# Nanobody design against a MerR-type helix-turn-helix protein

The target was an HTH merR-type domain-containing protein from unclassified Chloroflexota, and the sequence used may be a single domain of it.

Target sequence: MAANYRKRDSLPARMLTVSEVAEVLHVHPNTVRAWSRSGLLKAYRVGYRQDRRFKLQDINEFLISKQM

The site was largely helical, with hydrophobic side chains bordered by charged and polar ones. The binder was a nanobody (VHH), numbered sequentially along its chain.

Starting design: QVQLVESGGGLVQAGGSLRLSCAASGNLPIVGEVGWYRQTPGSQRELVATILVNRRRPAGNTNYVDSVKGRFTISGDNAKNTVYLQMSSLKPEDTAVYYCNLEQPSSSGGGLADYWGQGTQVTVSS

This is the structural model for those sequences.
Amino acid sequence: MAANYRKRDSLPARMLTVSEVAEVLHVHPNTVRAWSRSGLLKAYRVGYRQDRRFKLQDINEFLISKQM
Amino acid sequence: QVQLVESGGGLVQAGGSLRLSCAASGNLPIVGEVGWYRQTPGSQRELVATILVNRRRPAGNTNYVDSVKGRFTISGDNAKNTVYLQMSSLKPEDTAVYYCNLEQPSSSGGGLADYWGQGTQVTVSS
Repeated sequence: MAANYRKRDSLPARMLTVSEVAEVLHVHPNTVRAWSRSGLLKAYRVGYRQDRRFKLQDINEFLISKQM
Repeated sequence: QVQLVESGGGLVQAGGSLRLSCAASGNLPIVGEVGWYRQTPGSQRELVATILVNRRRPAGNTNYVDSVKGRFTISGDNAKNTVYLQMSSLKPEDTAVYYCNLEQPSSSGGGLADYWGQGTQVTVSS
């Protein structure tokens, strides 16, 4: 699956979608959504559709706190 | 601190194959994003492929630029802390220095830190 994104020093790092978080953590997307709703995993709402996005920083902090 | 070491570059005829390796060491994140970039003299580094890696689970989510789709495959081996770029059907325009990059949370807590390797040369002759 191809995606249009760019990595560079001065641009914001890309954020992960619910699906990407679910895949890399090997959990169901609804688990990721539940973590977001409960505040355990910080999510950002972006764009007109208010899609959930996640930062690598927050994911790693969450995993450390859960000893996952 | 994180250290990245690329290897596997070399000279190959058009149509040939190479596998690049990016070995990571140091204080690695649980989840990170690893990318392969390439650069020719006088140009900016261009993205080639990315993969989301997890030190505790198989790697997932790959992305490729259009020019390499179907020819290059990025993969990870978390037991070896290594990401690979399998390059097939190589063309002279693939000639470049290839760099790997790891993006992880900054220790200062305000953003991301990028780590780069020193690069490995790939030369594709016609």

At the start, Ile30 and Val31 in CDR1 hydrogen-bonded through the backbone to target Asn60, and Glu33 formed a salt bridge with target Arg14. CDR2 lay against target Leu16, Val24, His26 and Met68, framework Asn61 met target Glu20 and Glu23, and CDR3 reached target Ala13, Gln57 and Asn60.

All structures and binding effects here were computed, not measured, and may be mistaken. Each trial mutated the best binder so far, the incumbent, and was compared with it. Mutations were dropped unless the variant became the incumbent.

## Trial 1

With valine in place of Leu52, isoleucine in place of Val53 and serine in place of Arg56, the design ranked far lower. It had no reliable pose. Leu52 had rested on target Leu16 and Val24, Val53 had grazed Val24, and Arg56 had hydrogen-bonded to the target's Met68 backbone. The shorter side chains at 52 and 56 may have fallen short of their partners.

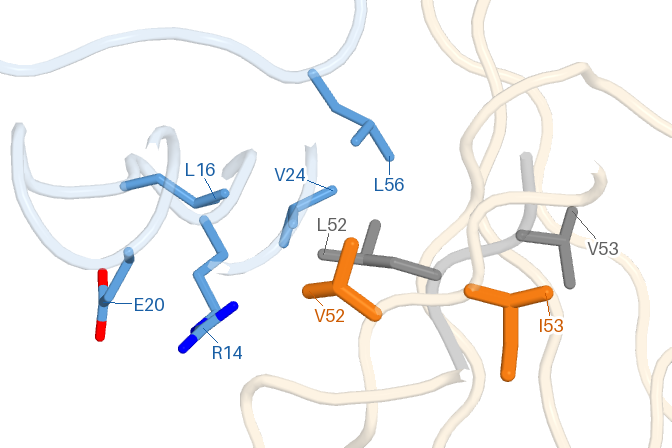
Valine at 52 and isoleucine at 53 near target Leu16 and Val24, with old side chains gray, new ones orange and target residues blue. In every panel, a dashed line is a polar contact in that particular model; a bond that most other predictions lack is treated as absent in the text.

## Trial 2

Serine in place of Val31, alanine in place of Val34 and asparagine in place of Gly35 gave a far poorer predicted binder. No pose could be trusted. Only Val31 had touched the target consistently, at Val24 and Asn60. Serine offers little hydrophobic surface, though the other mutations could also have disturbed CDR1.

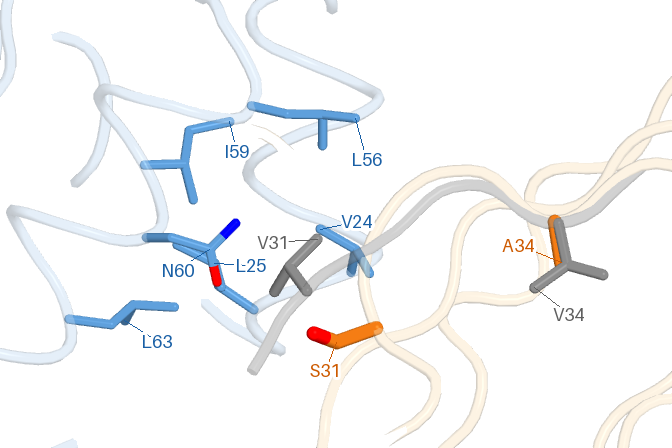
Serine at 31 and alanine at 34, overlaid on the earlier pose, with target Val24 and Asn60.

## Trial 3

Asparagine in place of Val31, with serine in place of Thr50, came out far behind in the prediction. The pose was again uncertain. Thr50 had made no steady contact, so suspicion fell on the polar amide replacing valine against target Val24.

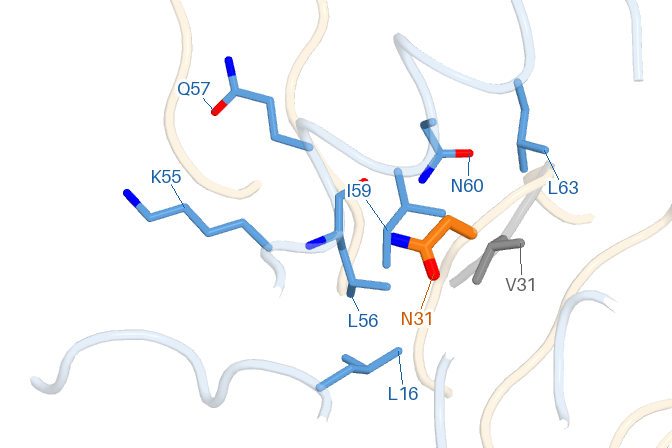
Asparagine at 31, overlaid on the earlier pose, with target Leu56, Ile59 and Asn60.

## Trial 4

Alanine in place of Arg57 and isoleucine in place of Glu103 ranked higher and became the incumbent. Alanine still lay against target His26, while isoleucine only brushed target Leu56, as glutamate had. Binder Leu112 lost its packing on target Ala13. Removing a charge beside a leucine may have helped, but neither mutation was isolated.

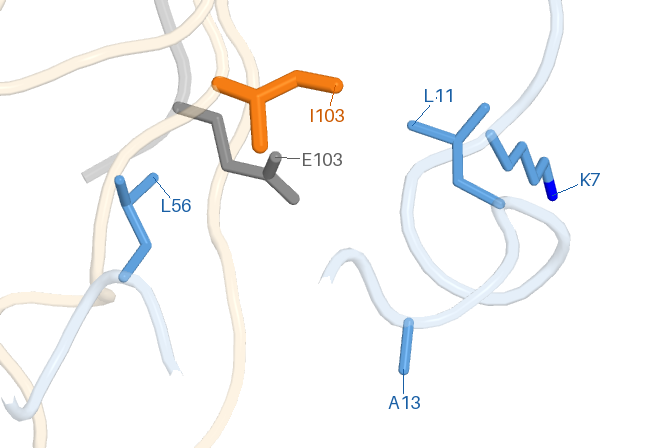
Isoleucine at 103 with target Ala13 and Leu56.

## Trial 5

The design ranked far lower with glycine in place of Glu33, phenylalanine in place of Leu52 and glutamine in place of Gly110. No dependable pose emerged. Glycine removed the charge that had paired with target Arg14, and phenylalanine added bulk where leucine had met target Leu16 and Val24. Either could have hurt. Gly110 had only skimmed target Gln57.

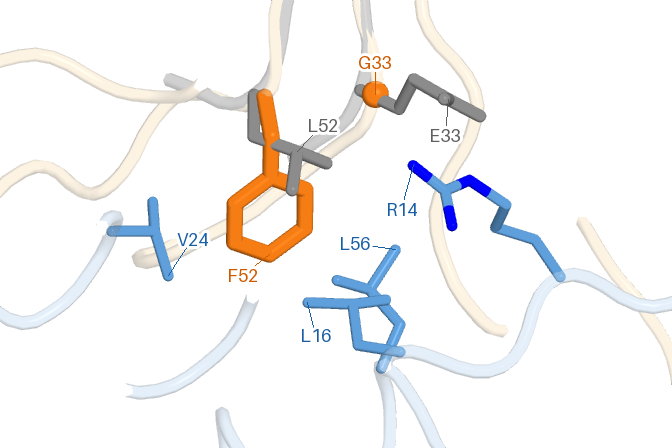
Phenylalanine at 52 and glycine at 33, overlaid on the earlier pose, with target Arg14, Leu16 and Val24.

## Trial 6

Arginine in place of Ala57 and serine in place of Ala113 left the ranking about level. Arginine packed on target His26 as alanine had, while position 113 gave up a faint contact with target Arg8. The pose shifted, costing binder Asn61 its backbone bond to target Glu23 and Pro105 its packing. Position 57 apparently accepted either side chain.

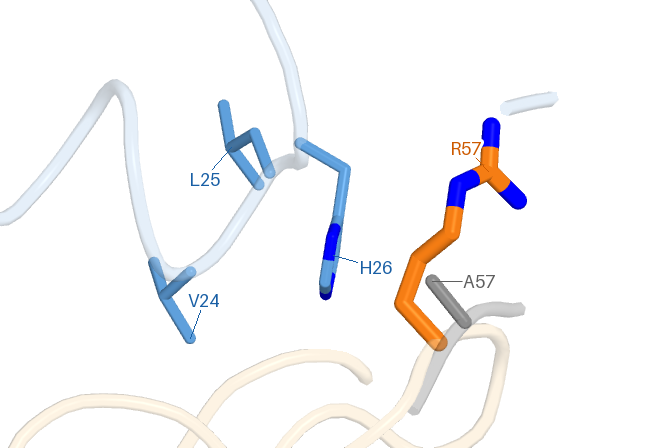
Arginine at 57 with target Val24, Leu25 and His26.

## Trial 7

Threonine in place of Leu112 made a better predicted binder, which took over as incumbent. Leucine had grazed target Arg8 and Arg14, whereas threonine grazed Pro12. In the shifted pose, binder Leu52 gained packing on target Glu20, though Asn61 lost its backbone bond to target Glu23. A smaller, more polar residue beside this arginine-bearing loop may have let the nanobody seat better.

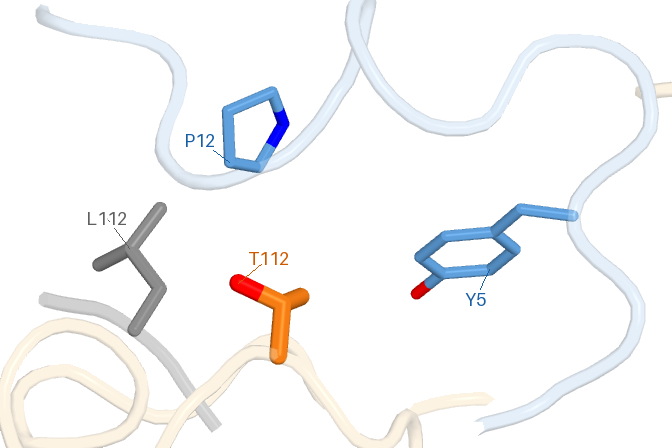
Threonine at 112 with target Tyr5 and Pro12, the old binder overlaid on the new pose.

## Trial 8

Arginine in place of Ser107 and threonine in place of Asp114 came out behind in the prediction. The pose moved, but neither position held a steady target contact before or after, so the contacts did not explain the decline.

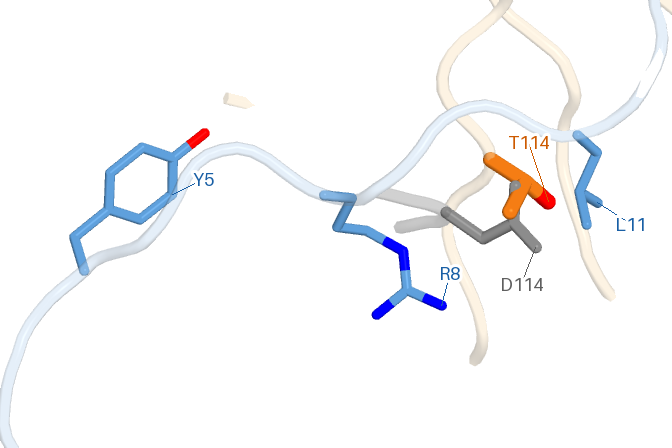
Threonine at 114 with target Tyr5, Arg8 and Leu11.

## Trial 9

Tyrosine in place of Ala57, isoleucine in place of Pro58 and tyrosine in place of Ser107 ranked far lower. The pose shifted, with Tyr57 still on target His26 and Tyr107 newly brushing target Gln57 and Glu61. Isoleucine lost proline's packing and backbone hydrogen bond to His26. Proline's rigid ring may have shaped CDR2 for that contact.

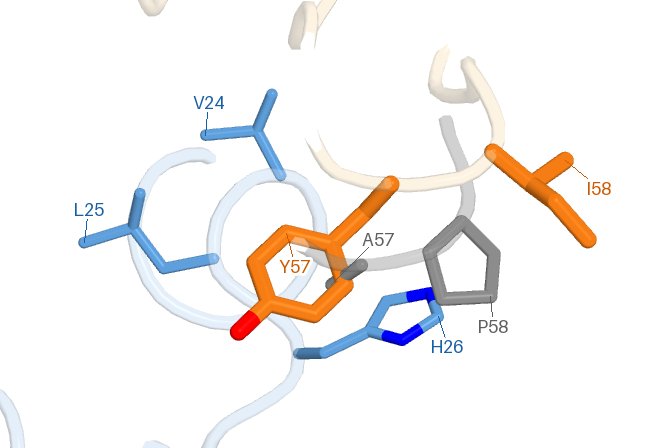
Tyrosine at 57 and isoleucine at 58 with target Val24 and His26.

## Trial 10

A far poorer predicted binder resulted from glutamine in place of Gly32, alanine in place of Leu52 and valine in place of Pro58. It found no credible pose. Gly32 had only skimmed target Leu56, but Leu52 had covered target Leu16, Glu20 and Val24, and Pro58 had held target His26. Both patches may have been weakened at once.

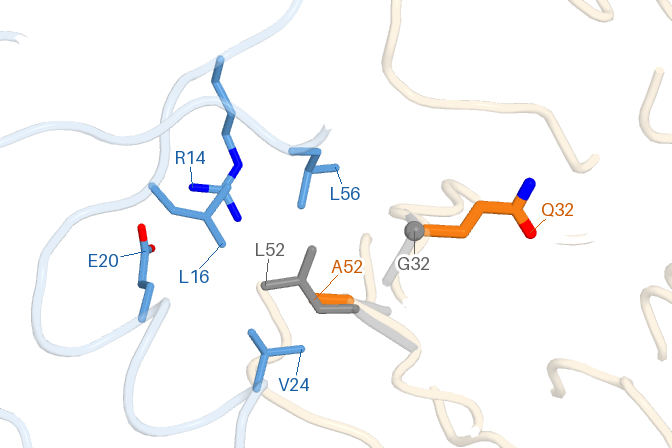
Alanine at 52 and glutamine at 32 with target Leu16, Val24 and Leu56.

## Trial 11

Threonine in place of Asp114, on its own, ranked lower. Aspartate had made no steady contact, while threonine lightly touched target Tyr5, Arg6 and Lys7. Binder Tyr115 gained packing on target Arg6, and Asn61 regained its backbone bond to target Glu23. These gains did not explain the drop, although losing a negative charge near basic residues might have.

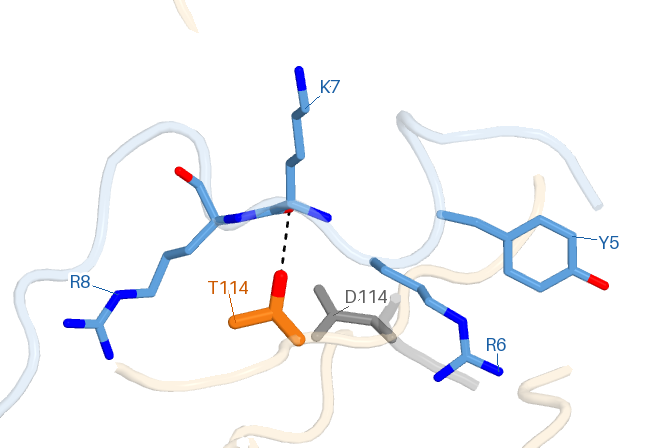
Threonine at 114 with target Tyr5, Arg6, Lys7 and Arg8.

## Trial 12

Isoleucine in place of Val53 made no real difference to the prediction. Both side chains only grazed target Val24, so the extra carbon apparently had little to act on.

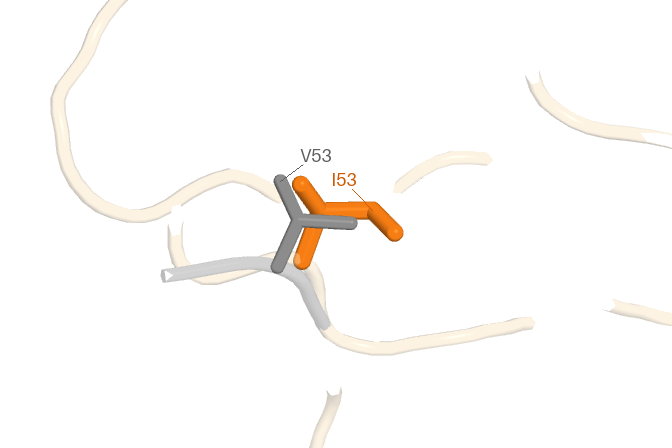
Isoleucine at 53, with no target residue close enough to be drawn.

## Trial 13

Tyrosine in place of Gly32, isoleucine in place of Val53 and threonine in place of Asp114 came out ahead in the prediction, giving a new incumbent. Position 32 lost its faint touch on target Leu56, Ile53 still grazed target Val24, and Thr114 brushed target Lys7.

Elsewhere, binder Gly110 gained a backbone hydrogen bond to target Gln57, and Thr112 packed on target Arg14. Binder Glu33 stopped packing on Arg14 but kept its salt bridge, and Ala57 left target His26. Since Ile53 alone had been neutral and Thr114 alone unfavorable, the gain presumably involved Tyr32, by itself or through the combination, perhaps by reshaping the loops.

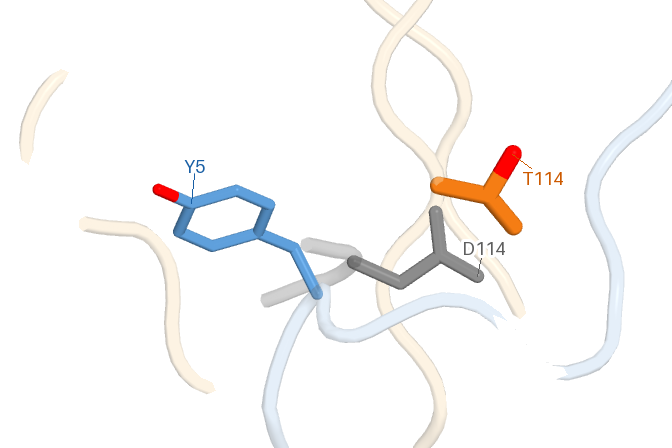
Threonine at 114 with target Tyr5.

## Trial 14

With only asparagine in place of Val31, the design ranked far lower. No reliable pose remained where valine had packed on target Val24 and bonded to target Asn60. This isolated a mutation from trial 3 and suggested that a polar amide did not suit the hydrophobic patch.

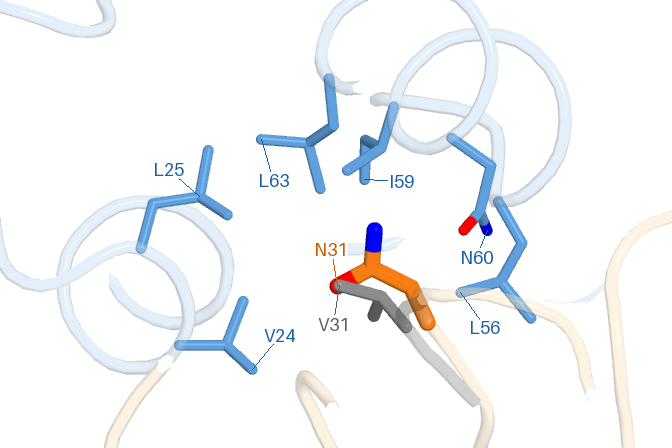
Asparagine at 31, overlaid on the earlier pose, with target Val24, Ile59 and Asn60.

## Trial 15

Asparagine in place of Pro105 and methionine in place of Ala113 ranked about the same as the incumbent. Proline's packing on target Leu56 and Gln57 gave way to a hydrogen bond to the Leu56 backbone, and position 113 still had no steady partner. As the pose shifted, binder Thr112 lost its packing on target Ala13 and Arg14. The new bond may have offset the losses.

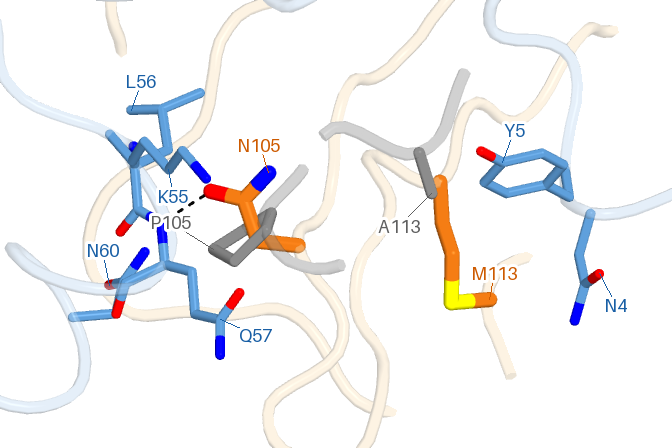
Asparagine at 105 and methionine at 113 with target Leu56, Gln57 and Asn60.

## Trial 16

Phenylalanine in place of Leu52, tyrosine in place of Gly110 and serine in place of Gly111 fell far behind in the prediction. Phenylalanine kept leucine's partners and added target Arg14, while binder Val31 and Arg56 gained contacts with target Leu56 and Leu63, respectively. However, Tyr110 lost the backbone bond to target Gln57, and both it and Ser111 only skimmed the target around Pro12 and Ala13. Lost glycine flexibility or crowding at 52 may have outweighed the additions.

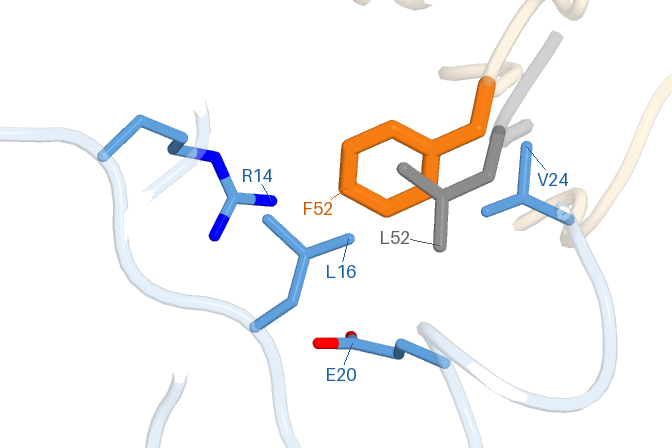
Phenylalanine at 52 with target Arg14, Leu16, Glu20 and Val24.

## Trial 17

Threonine in place of Val31 was a far poorer predicted binder. Its pose could not be trusted. Threonine nearly matches valine in shape but trades a methyl for a hydroxyl, so polarity beside target Val24 was the likely problem.

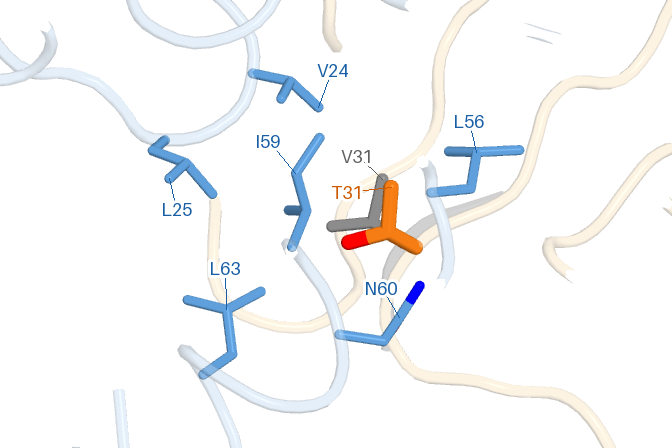
Threonine at 31, overlaid on the earlier pose, with target Val24, Ile59 and Asn60.

## Trial 18

Histidine in place of Leu52, threonine in place of Pro58 and alanine in place of Gly109 ranked far lower. Histidine kept target Leu16 and Val24 but lost Glu20, and threonine retained only a slight touch on target His26. The shifted pose also broke hydrogen bonds from binder Asn61 to target Glu23 and from Gly110 to target Gln57. New contacts, including Ala109 on target Asp9, apparently did not compensate.

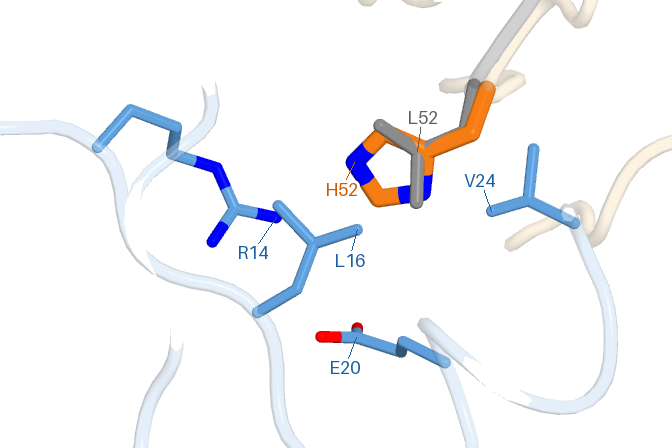
Histidine at 52 with target Leu16, Glu20 and Val24.

## What the predictions favor

The best design came from trial 13. It ranked far higher than the start, had a confidently predicted interface, and carried Tyr32, Ile53, Ala57, Ile103, Thr112 and Thr114.

Final design: QVQLVESGGGLVQAGGSLRLSCAASGNLPIVYEVGWYRQTPGSQRELVATILINRRAPAGNTNYVDSVKGRFTISGDNAKNTVYLQMSSLKPEDTAVYYCNLIQPSSSGGGTATYWGQGTQVTVSS

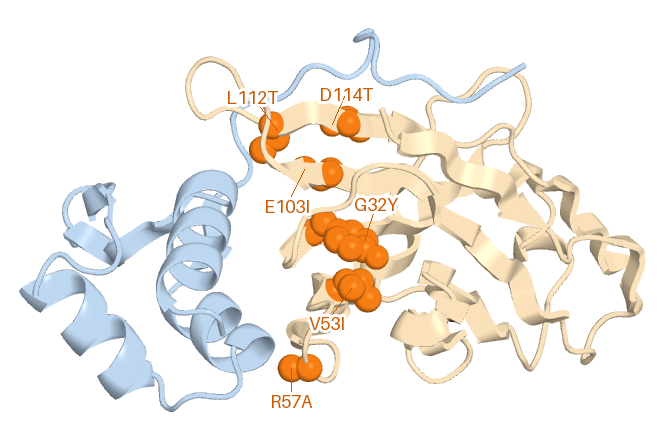
The whole final complex, with the target pale blue, the binder pale orange and side chains that differ from the start as orange spheres.

The predictions favored a hydrophobic center on target Val24, covered by binder Val31 and Leu52, with the leucine also reaching target Leu16 and Glu20. Valine at 31 had the firmest support, since asparagine and threonine each ranked far lower alone. Every variant replacing Leu52 or Pro58 also ranked far lower, though always with other mutations present.

Around that center, the modelled interface used backbone hydrogen bonds from Ile30 and Val31 to target Asn60, from Pro58 to target His26, and from Gly110 to target Gln57. It paired acidic Glu33 with target Arg14, and the amides of Asn54 and Asn61 with the target's Val24 backbone and Glu23, respectively. Small, polar threonine was preferred to leucine at 112, while positions 53, 57, 105 and 113 tolerated some change. The predictions argued against polar side chains at 31 and, less directly, against resizing Leu52, removing Pro58 or the Glu33 charge, and adding bulk at Gly110.